Mutating a nanobody against a bacterial thioredoxin family protein

The starting design is a nanobody that sits against a bacterial thioredoxin family protein, using its CDR3 loop along with parts of CDR1, CDR2 and the framework. All structures and binding effects described here are computed, and none has been measured.

Target sequence: MNLGEKIIDFNLFGVDDSYFSVDSINNEKKIVVFFTCNHCPYVHAYEERIMNLQNEYAESVQFIGINSNDDKKYPEDSFEKMKERSNIRGYNFPYLHDSDQKIAKLYDASHTPHFFVFSKKILIYKGKFDDNWSNKSKVVKTYLEDSIKNTSFNPQDTFPVGCTIKWR

Starting nanobody: QVQLQESGGGLVQAGGSLRLSCAASGYPLSGLKMAWYRQAPGKEREFVAAISIRDSIDYADSVKGRFTISRDNAKNTVYLQMNSLKPEDTAVYYCAAFDFSPDRYARYWGQGTQVTVSS

The two are predicted to dock like this:
Amino acid sequence: MNLGEKIIDFNLFGVDDSYFSVDSINNEKKIVVFFTCNHCPYVHAYEERIMNLQNEYAESVQFIGINSNDDKKYPEDSFEKMKERSNIRGYNFPYLHDSDQKIAKLYDASHTPHFFVFSKKILIYKGKFDDNWSNKSKVVKTYLEDSIKNTSFNPQDTFPVGCTIKWR
Amino acid sequence: QVQLQESGGGLVQAGGSLRLSCAASGYPLSGLKMAWYRQAPGKEREFVAAISIRDSIDYADSVKGRFTISRDNAKNTVYLQMNSLKPEDTAVYYCAAFDFSPDRYARYWGQGTQVTVSS
């Protein structure tokens, strides 16, 4: 998926025991789709930072987490383990299961976490959260936050930092 | 705009029981995921129990078989029945509510209630 492309719609089952459709989101909100999993240390390092941004920008931004990892070879990424992780961390965003990996392929996602930010359903940013996964206090470039807070954000991308998505 | 008020904490002997209540206002409890978390001094907050809008229940391993979460939607209240209490259960217990409607996605916290289990 390239900058300036329209969001690819999805309707996925989530840890809330219901389907979540990207169509249900208010068109005035920015949308952050991110590919994630239950076990990646990069994901674990970013979880609190993601939840803090969702809280801070709750009126204007919707984060959506998608787990696309193969859960047969990696049972720690099963749907039941997704529910458990959501409870343990207190996720304040939809956490959805892409069990056939179709959505990750359509987005051309490669890592966990891998972020895709949409303004008015158009892709304006893709890549990593910030410039320091392991130490929040040393962050200098806040790529994802800049894309959601700035009304004049110039579309750009970065390389994601994380574990590779576990393909079948 | 969900407000949460916990009650029912106190001092109890090891092996004893307490029942915590969390009264919700500002939104119907039937539309919320409800959870209990706890925090002991100098420790991170940890998950205790959750009940979904469809009454699916999850417990932390450390409390399974001893604690029971339930809700009464008519009273807009969620409960935590705590049996066979241990000194390591000593903590401030927080009620949490999660609104997962697509337009609102919000998390709310109560003020907490102290549970102290003496040996």

Numbering runs sequentially along each chain and follows no antibody scheme. Residues belong to the nanobody unless marked as the target's.

One side of the interface gathers around a target helix, where K33 of CDR1 and D58 of CDR2 hydrogen-bond to target N87. From the framework, Y37 bonds to that residue's backbone and F47 rests against target N87 and I88. In CDR3, F98 lies on target G90, F100 on target D16, and P102 on target F20 and S24. D103 makes a backbone hydrogen bond with target K29, and R107 bonds to the backbone of target G90. Y105 hydrogen-bonds to target D16 and lies against target F20, F93 and P94.

The first design carries F100I in CDR3, and it is predicted to improve binding. Isoleucine rests against target D16 just as phenylalanine does, so the aromatic ring seems dispensable, although the contacts do not explain the gain. This design becomes the current lead.

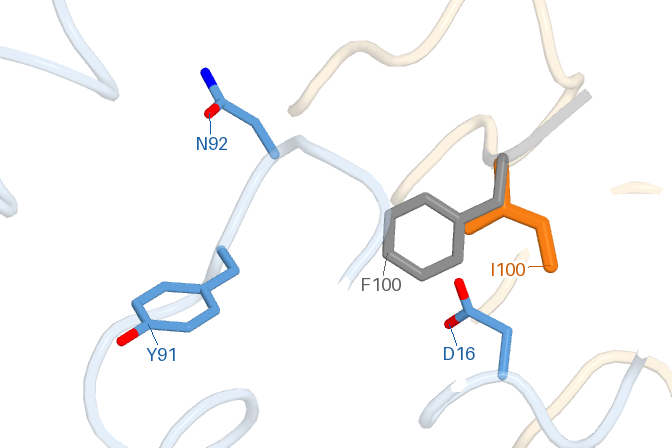
F100I beside target D16, Y91 and N92, with the old side chain in gray, the new one in orange and target residues in blue. Only one of the repeated predictions is pictured each time, with dashes for its possible hydrogen bonds; the text goes by what most predictions agree on, which may be fewer bonds.

With Y105I, further along CDR3, computed binding goes down sharply. In the current lead, the tyrosine hydrogen-bonds to target D16 and nestles against target Q62, N92, F93 and P94. With isoleucine, the nanobody cannot be placed reliably on the target. A short, branched side chain probably cannot cover the surface that the ring spans, and Y105 stays.

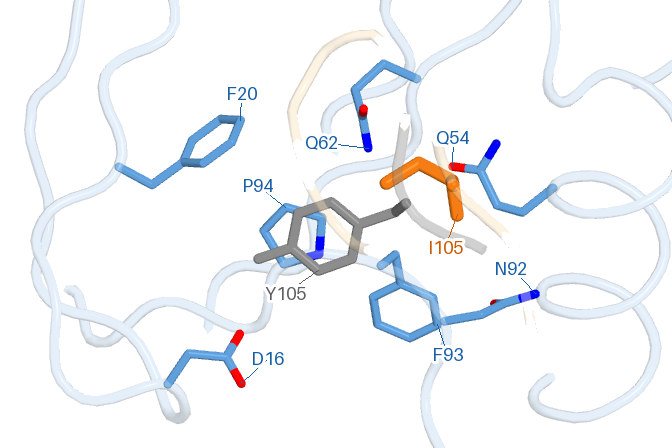
Y105I among target D16, F20, Q62, N92, F93 and P94.

The CDR3 mutation P102R leaves predicted binding about the same. Proline lies against target F20 and S24, whereas arginine finds no consistent partner. Nearby, R104 gains a salt bridge with target E59, which may offset the lost packing. The mutation is not carried forward.

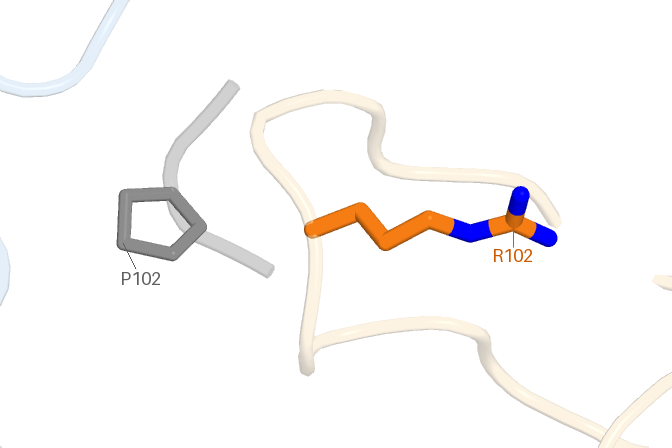
P102R, with the old binder laid onto the new pose and no target residue close enough to be drawn.

P102S, at the same position, scores far below the current lead. Serine still touches target F20 but loses target S24. That hardly explains the drop, since arginine gives up both contacts at no net cost. Serine may leave the loop more flexible while offering nothing in return. Proline is retained.

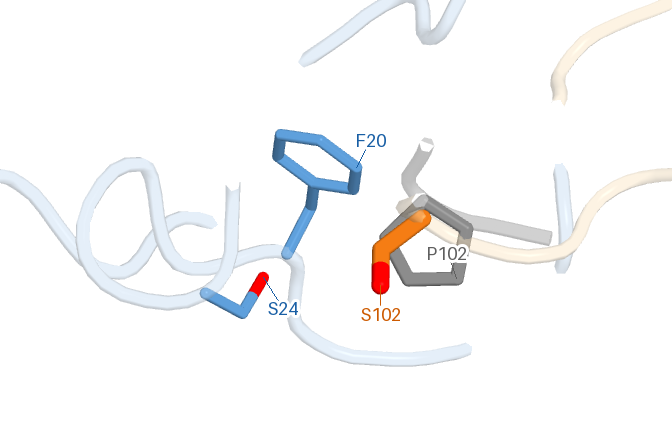
P102S next to target F20 and S24.

In CDR2, A50V is predicted to boost binding greatly. Valine, like alanine, only grazes target N87, and the contact changes lie elsewhere. K33 trades its hydrogen bond to target N87 for a salt bridge with target D16, and P102 eases away from target S24. The added bulk may steer the lysine toward the acidic residue, which would make the benefit indirect. The current lead now carries F100I and A50V.

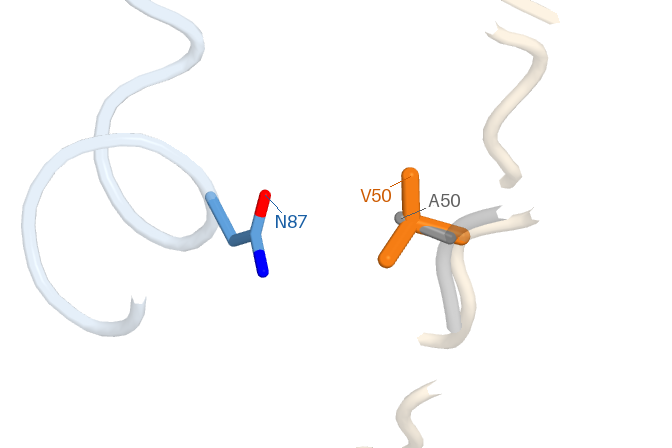
A50V with target N87.

K33H, in CDR1, is computed to be strongly unfavorable. It removes the lysine that pairs with target D16, and the prediction no longer settles on a dependable binding orientation. Histidine is shorter and mostly uncharged at neutral pH, so it is probably a poor substitute in that salt bridge. K33 is kept.

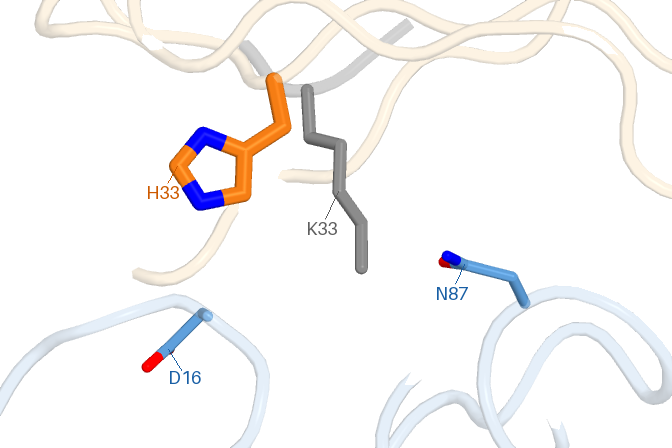
K33H with target D16 and N87.

Back in CDR3, R107S scores above the current lead. Arginine bonds to the backbone of target G90, while serine makes two hydrogen bonds with target N55, one involving backbone. The rest of the loop also gains: F98 meets target Y91, D103 meets target I25, and Y105 adds a backbone hydrogen bond with target Q62. A small polar residue seems to let CDR3 seat more closely. R107S joins F100I and A50V in the current lead.

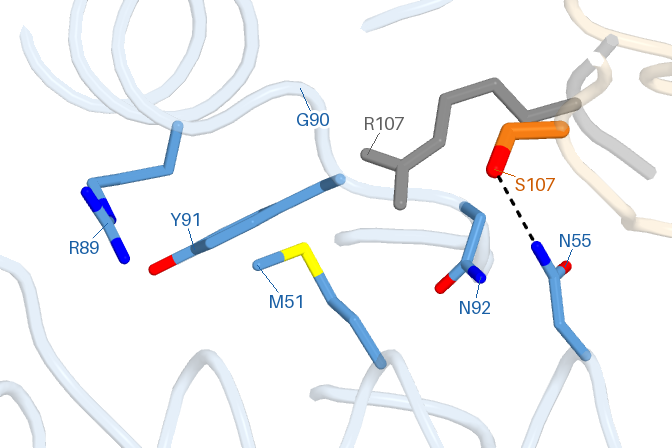
R107S among target M51, N55, R89, G90, Y91 and N92.

Placing an aromatic residue in CDR1 with K33Y is predicted to impair binding severely. The charge that pairs with target D16 is gone, and no trustworthy placement of the nanobody emerges. Tyrosine and histidine can both donate hydrogen bonds, so the two results suggest that this site depends on lysine's charge, its flexible reach, or both. The current lead is unchanged.

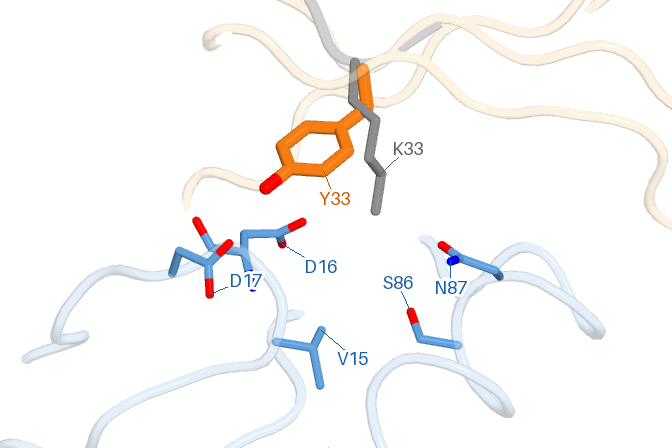
K33Y laid onto the earlier design's pose, with target V15, D16, D17, S86 and N87.

With S107N in CDR3, computed binding goes down steeply. Asparagine keeps one hydrogen bond to target N55 and touches target N92, but the backbone bond with target N55 is lost. So are the three contacts that arrived with serine, to target Y91, I25 and Q62. Both arginine and asparagine lack them, which suggests that polarity is not enough and small size matters. Serine stays.

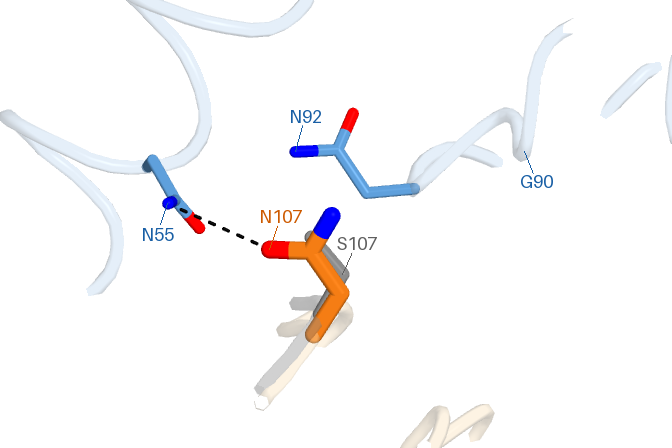
S107N beside target N55, G90 and N92.

R104H, in CDR3, scores about level with the current lead. Arginine only brushes target K29 and Q62. Histidine lies against target A58 and E59, hydrogen-bonds to the latter, and makes a backbone hydrogen bond with target Q62, which Y105 now also leans on. The richer set of contacts brings no clear predicted gain, and the mutation is not adopted.

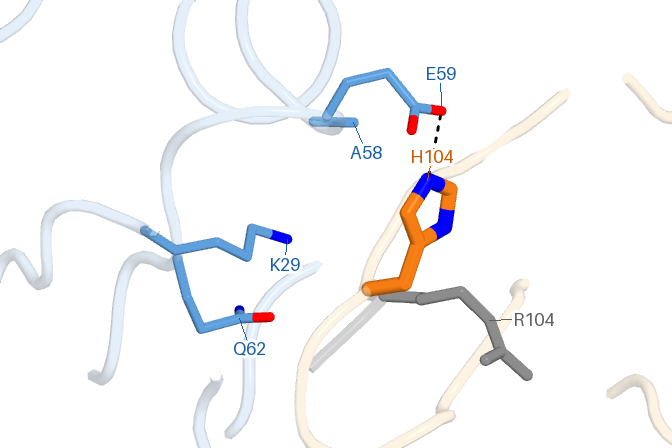
R104H with target K29, A58, E59 and Q62.

P102L, a hydrophobic replacement in the same loop, is computed to be roughly neutral. In the current lead, proline only skims target F20, S24, I25 and Q62, whereas leucine settles against target F20 and S24. Y105 gains packing with target Q62 but loses its hydrogen bond to target D16. These changes may cancel, and P102 remains.

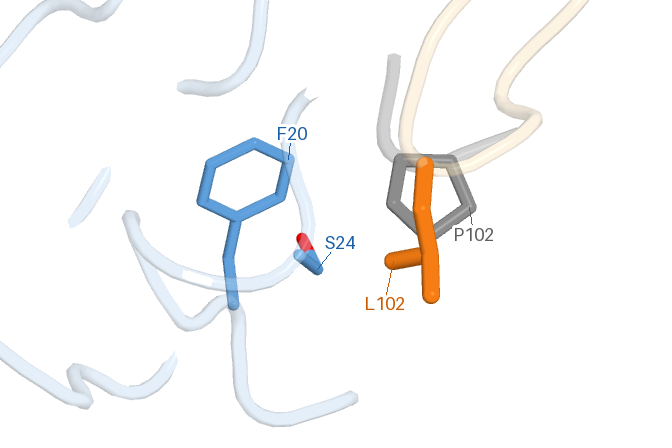
P102L next to target F20 and S24.

One residue along, D103H is predicted to diminish binding. The backbone hydrogen bond with target K29 survives, but the packing against target I25 is lost, as is the backbone bond between Y105 and target Q62. The larger side chain may nudge this stretch of CDR3 out of position. Aspartate is kept.

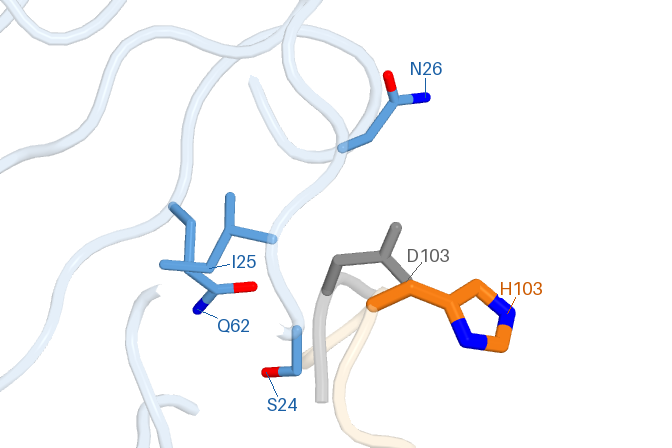
D103H with target S24, I25, N26 and Q62.

A106V, also in CDR3, makes little difference to computed binding. Alanine is in marginal contact with target N55, A58 and N92, and valine's extra methyl groups bring it against the first two. There appears to be room for a slightly larger residue but little reward for filling it, so the current lead keeps alanine.

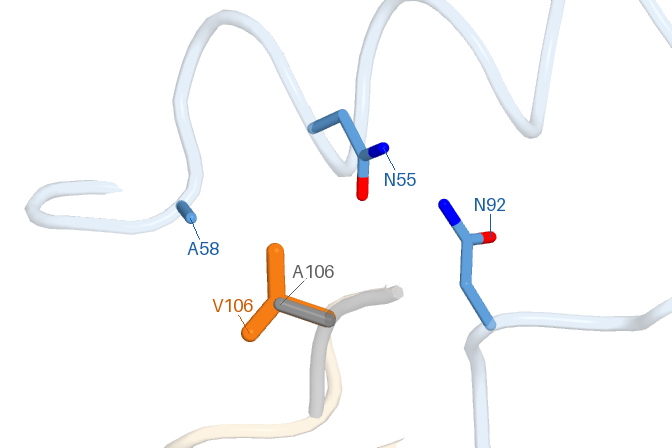
A106V beside target N55, A58 and N92.

The CDR3 mutation D103Y scores far below the current lead. Like histidine, tyrosine preserves the backbone bond with target K29 while losing target I25 and the backbone bond between Y105 and target Q62. The contacts do not show why the penalty is larger, though a bulkier ring may be harder to accommodate. The mutation is dropped.

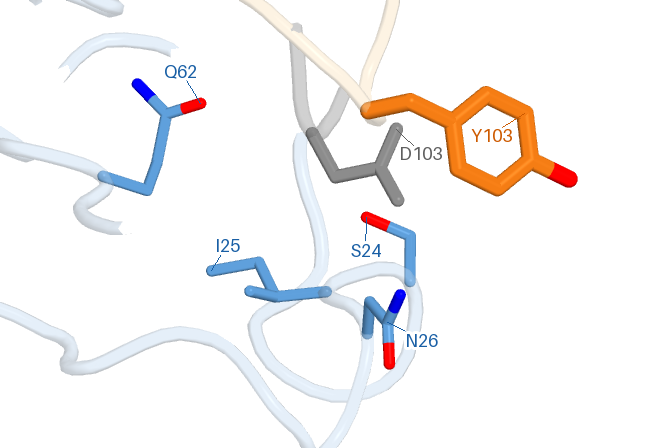
D103Y with target S24, I25, N26 and Q62.

D103E, which keeps the charge and adds one methylene group, is computed to be unfavorable. Again the bond with target K29 holds, while the packing on target I25 and the backbone bond from Y105 to target Q62 disappear. Three larger replacements share this pattern, suggesting that aspartate's compact shape matters and that negative charge alone is insufficient. D103 stays.

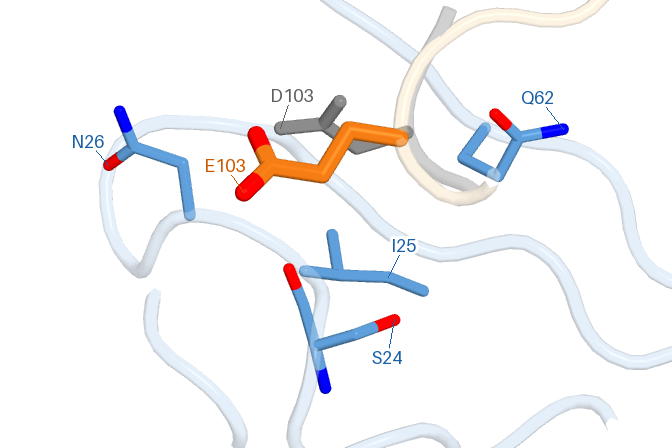
D103E with target S24, I25, N26 and Q62.

In CDR2, V50L leaves predicted binding essentially unchanged. Leucine makes the same glancing contact with target N87 as valine, and D58 gains a hydrogen bond to that residue. Either aliphatic side chain seems to supply the bulk that alanine lacks. The current lead keeps valine.

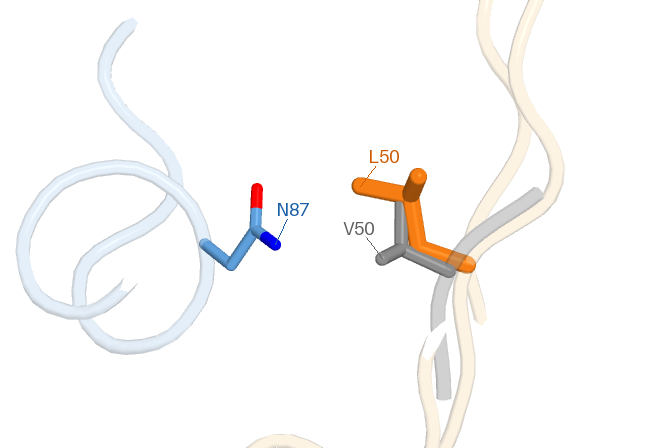
V50L with target N87.

R104I, in CDR3, is predicted to impair binding greatly. Both side chains make only faint contact with target K29 and Q62, so the contacts offer no explanation. Since histidine is tolerated here, a full positive charge seems unnecessary. The position may instead prefer a polar residue, or the loop may not accommodate branching so near the backbone. Arginine is retained.

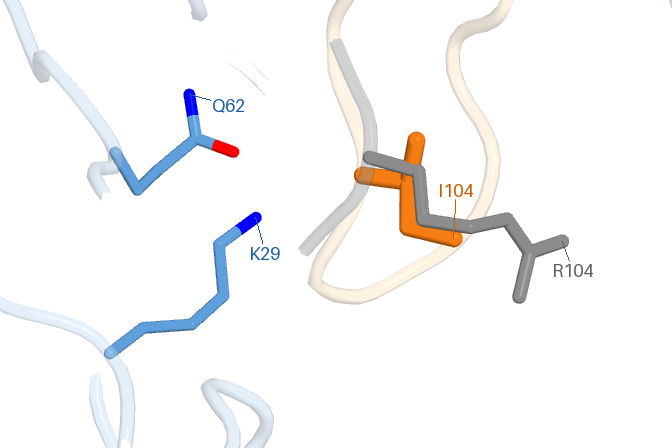
R104I with target K29 and Q62.

With I100E in CDR3, computed binding goes down by a wide margin. Where isoleucine rests against target D16, glutamate puts one negative charge beside another. K33 loses its salt bridge to that aspartate, and Y105 loses its backbone bond with target Q62. R54 gains a hydrogen bond to the backbone of target D16, but repulsion and the lost contacts probably outweigh it. I100 stays.

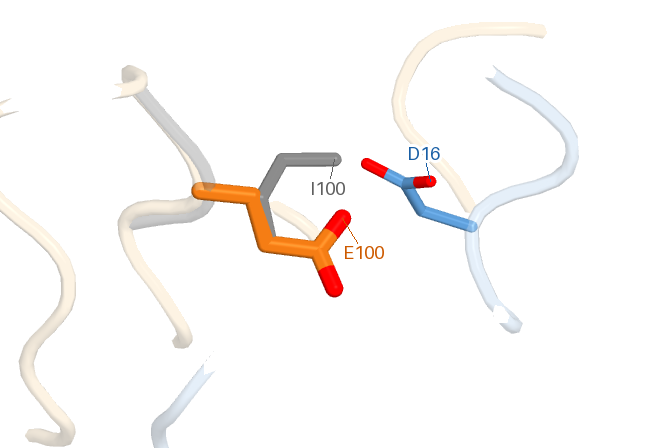
I100E beside target D16.

The best design overall combines F100I, A50V and R107S. Its predicted binding is far above that of the starting nanobody, and its interface is modelled with confidence.

Final nanobody: QVQLQESGGGLVQAGGSLRLSCAASGYPLSGLKMAWYRQAPGKEREFVAVISIRDSIDYADSVKGRFTISRDNAKNTVYLQMNSLKPEDTAVYYCAAFDISPDRYASYWGQGTQVTVSS

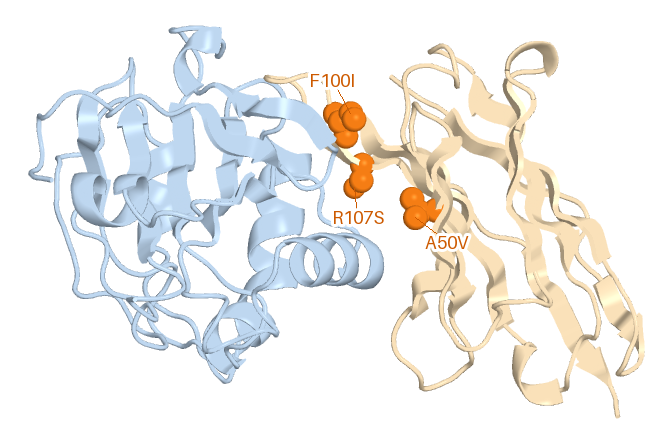
The whole final complex, with the target in pale blue, the nanobody in pale orange and the side chains that differ from the start as orange spheres.

Against this target, the predictions favor a binder that complements target D16 and seats CDR3 closely. That means lysine at 33 for the salt bridge, an uncharged hydrophobic residue such as isoleucine at 100, and valine or leucine at 50, which appears to help indirectly. Tyrosine at 105 covers target F20, N92, F93 and P94, and this packing may matter more than its hydrogen bond to target D16, which one design loses at no net cost. Compact polar residues are favored on either side of it: aspartate at 103 against target I25, and serine at 107 bonding to target N55. Y37 and F47 hold the target helix around N87, and F98 covers target G90 and Y91, although no mutation tests these three nanobody residues.

Positions 102, 104 and 106 allow some variation, but added contacts there bring no clear predicted benefit. The predictions argue against a negative charge at 100, histidine or tyrosine at 33, larger side chains at 103 or 107, serine at 102, and isoleucine at 104 or 105. They also favor preserving the backbone hydrogen bond between Y105 and target Q62, since computed binding falls in every design that loses it.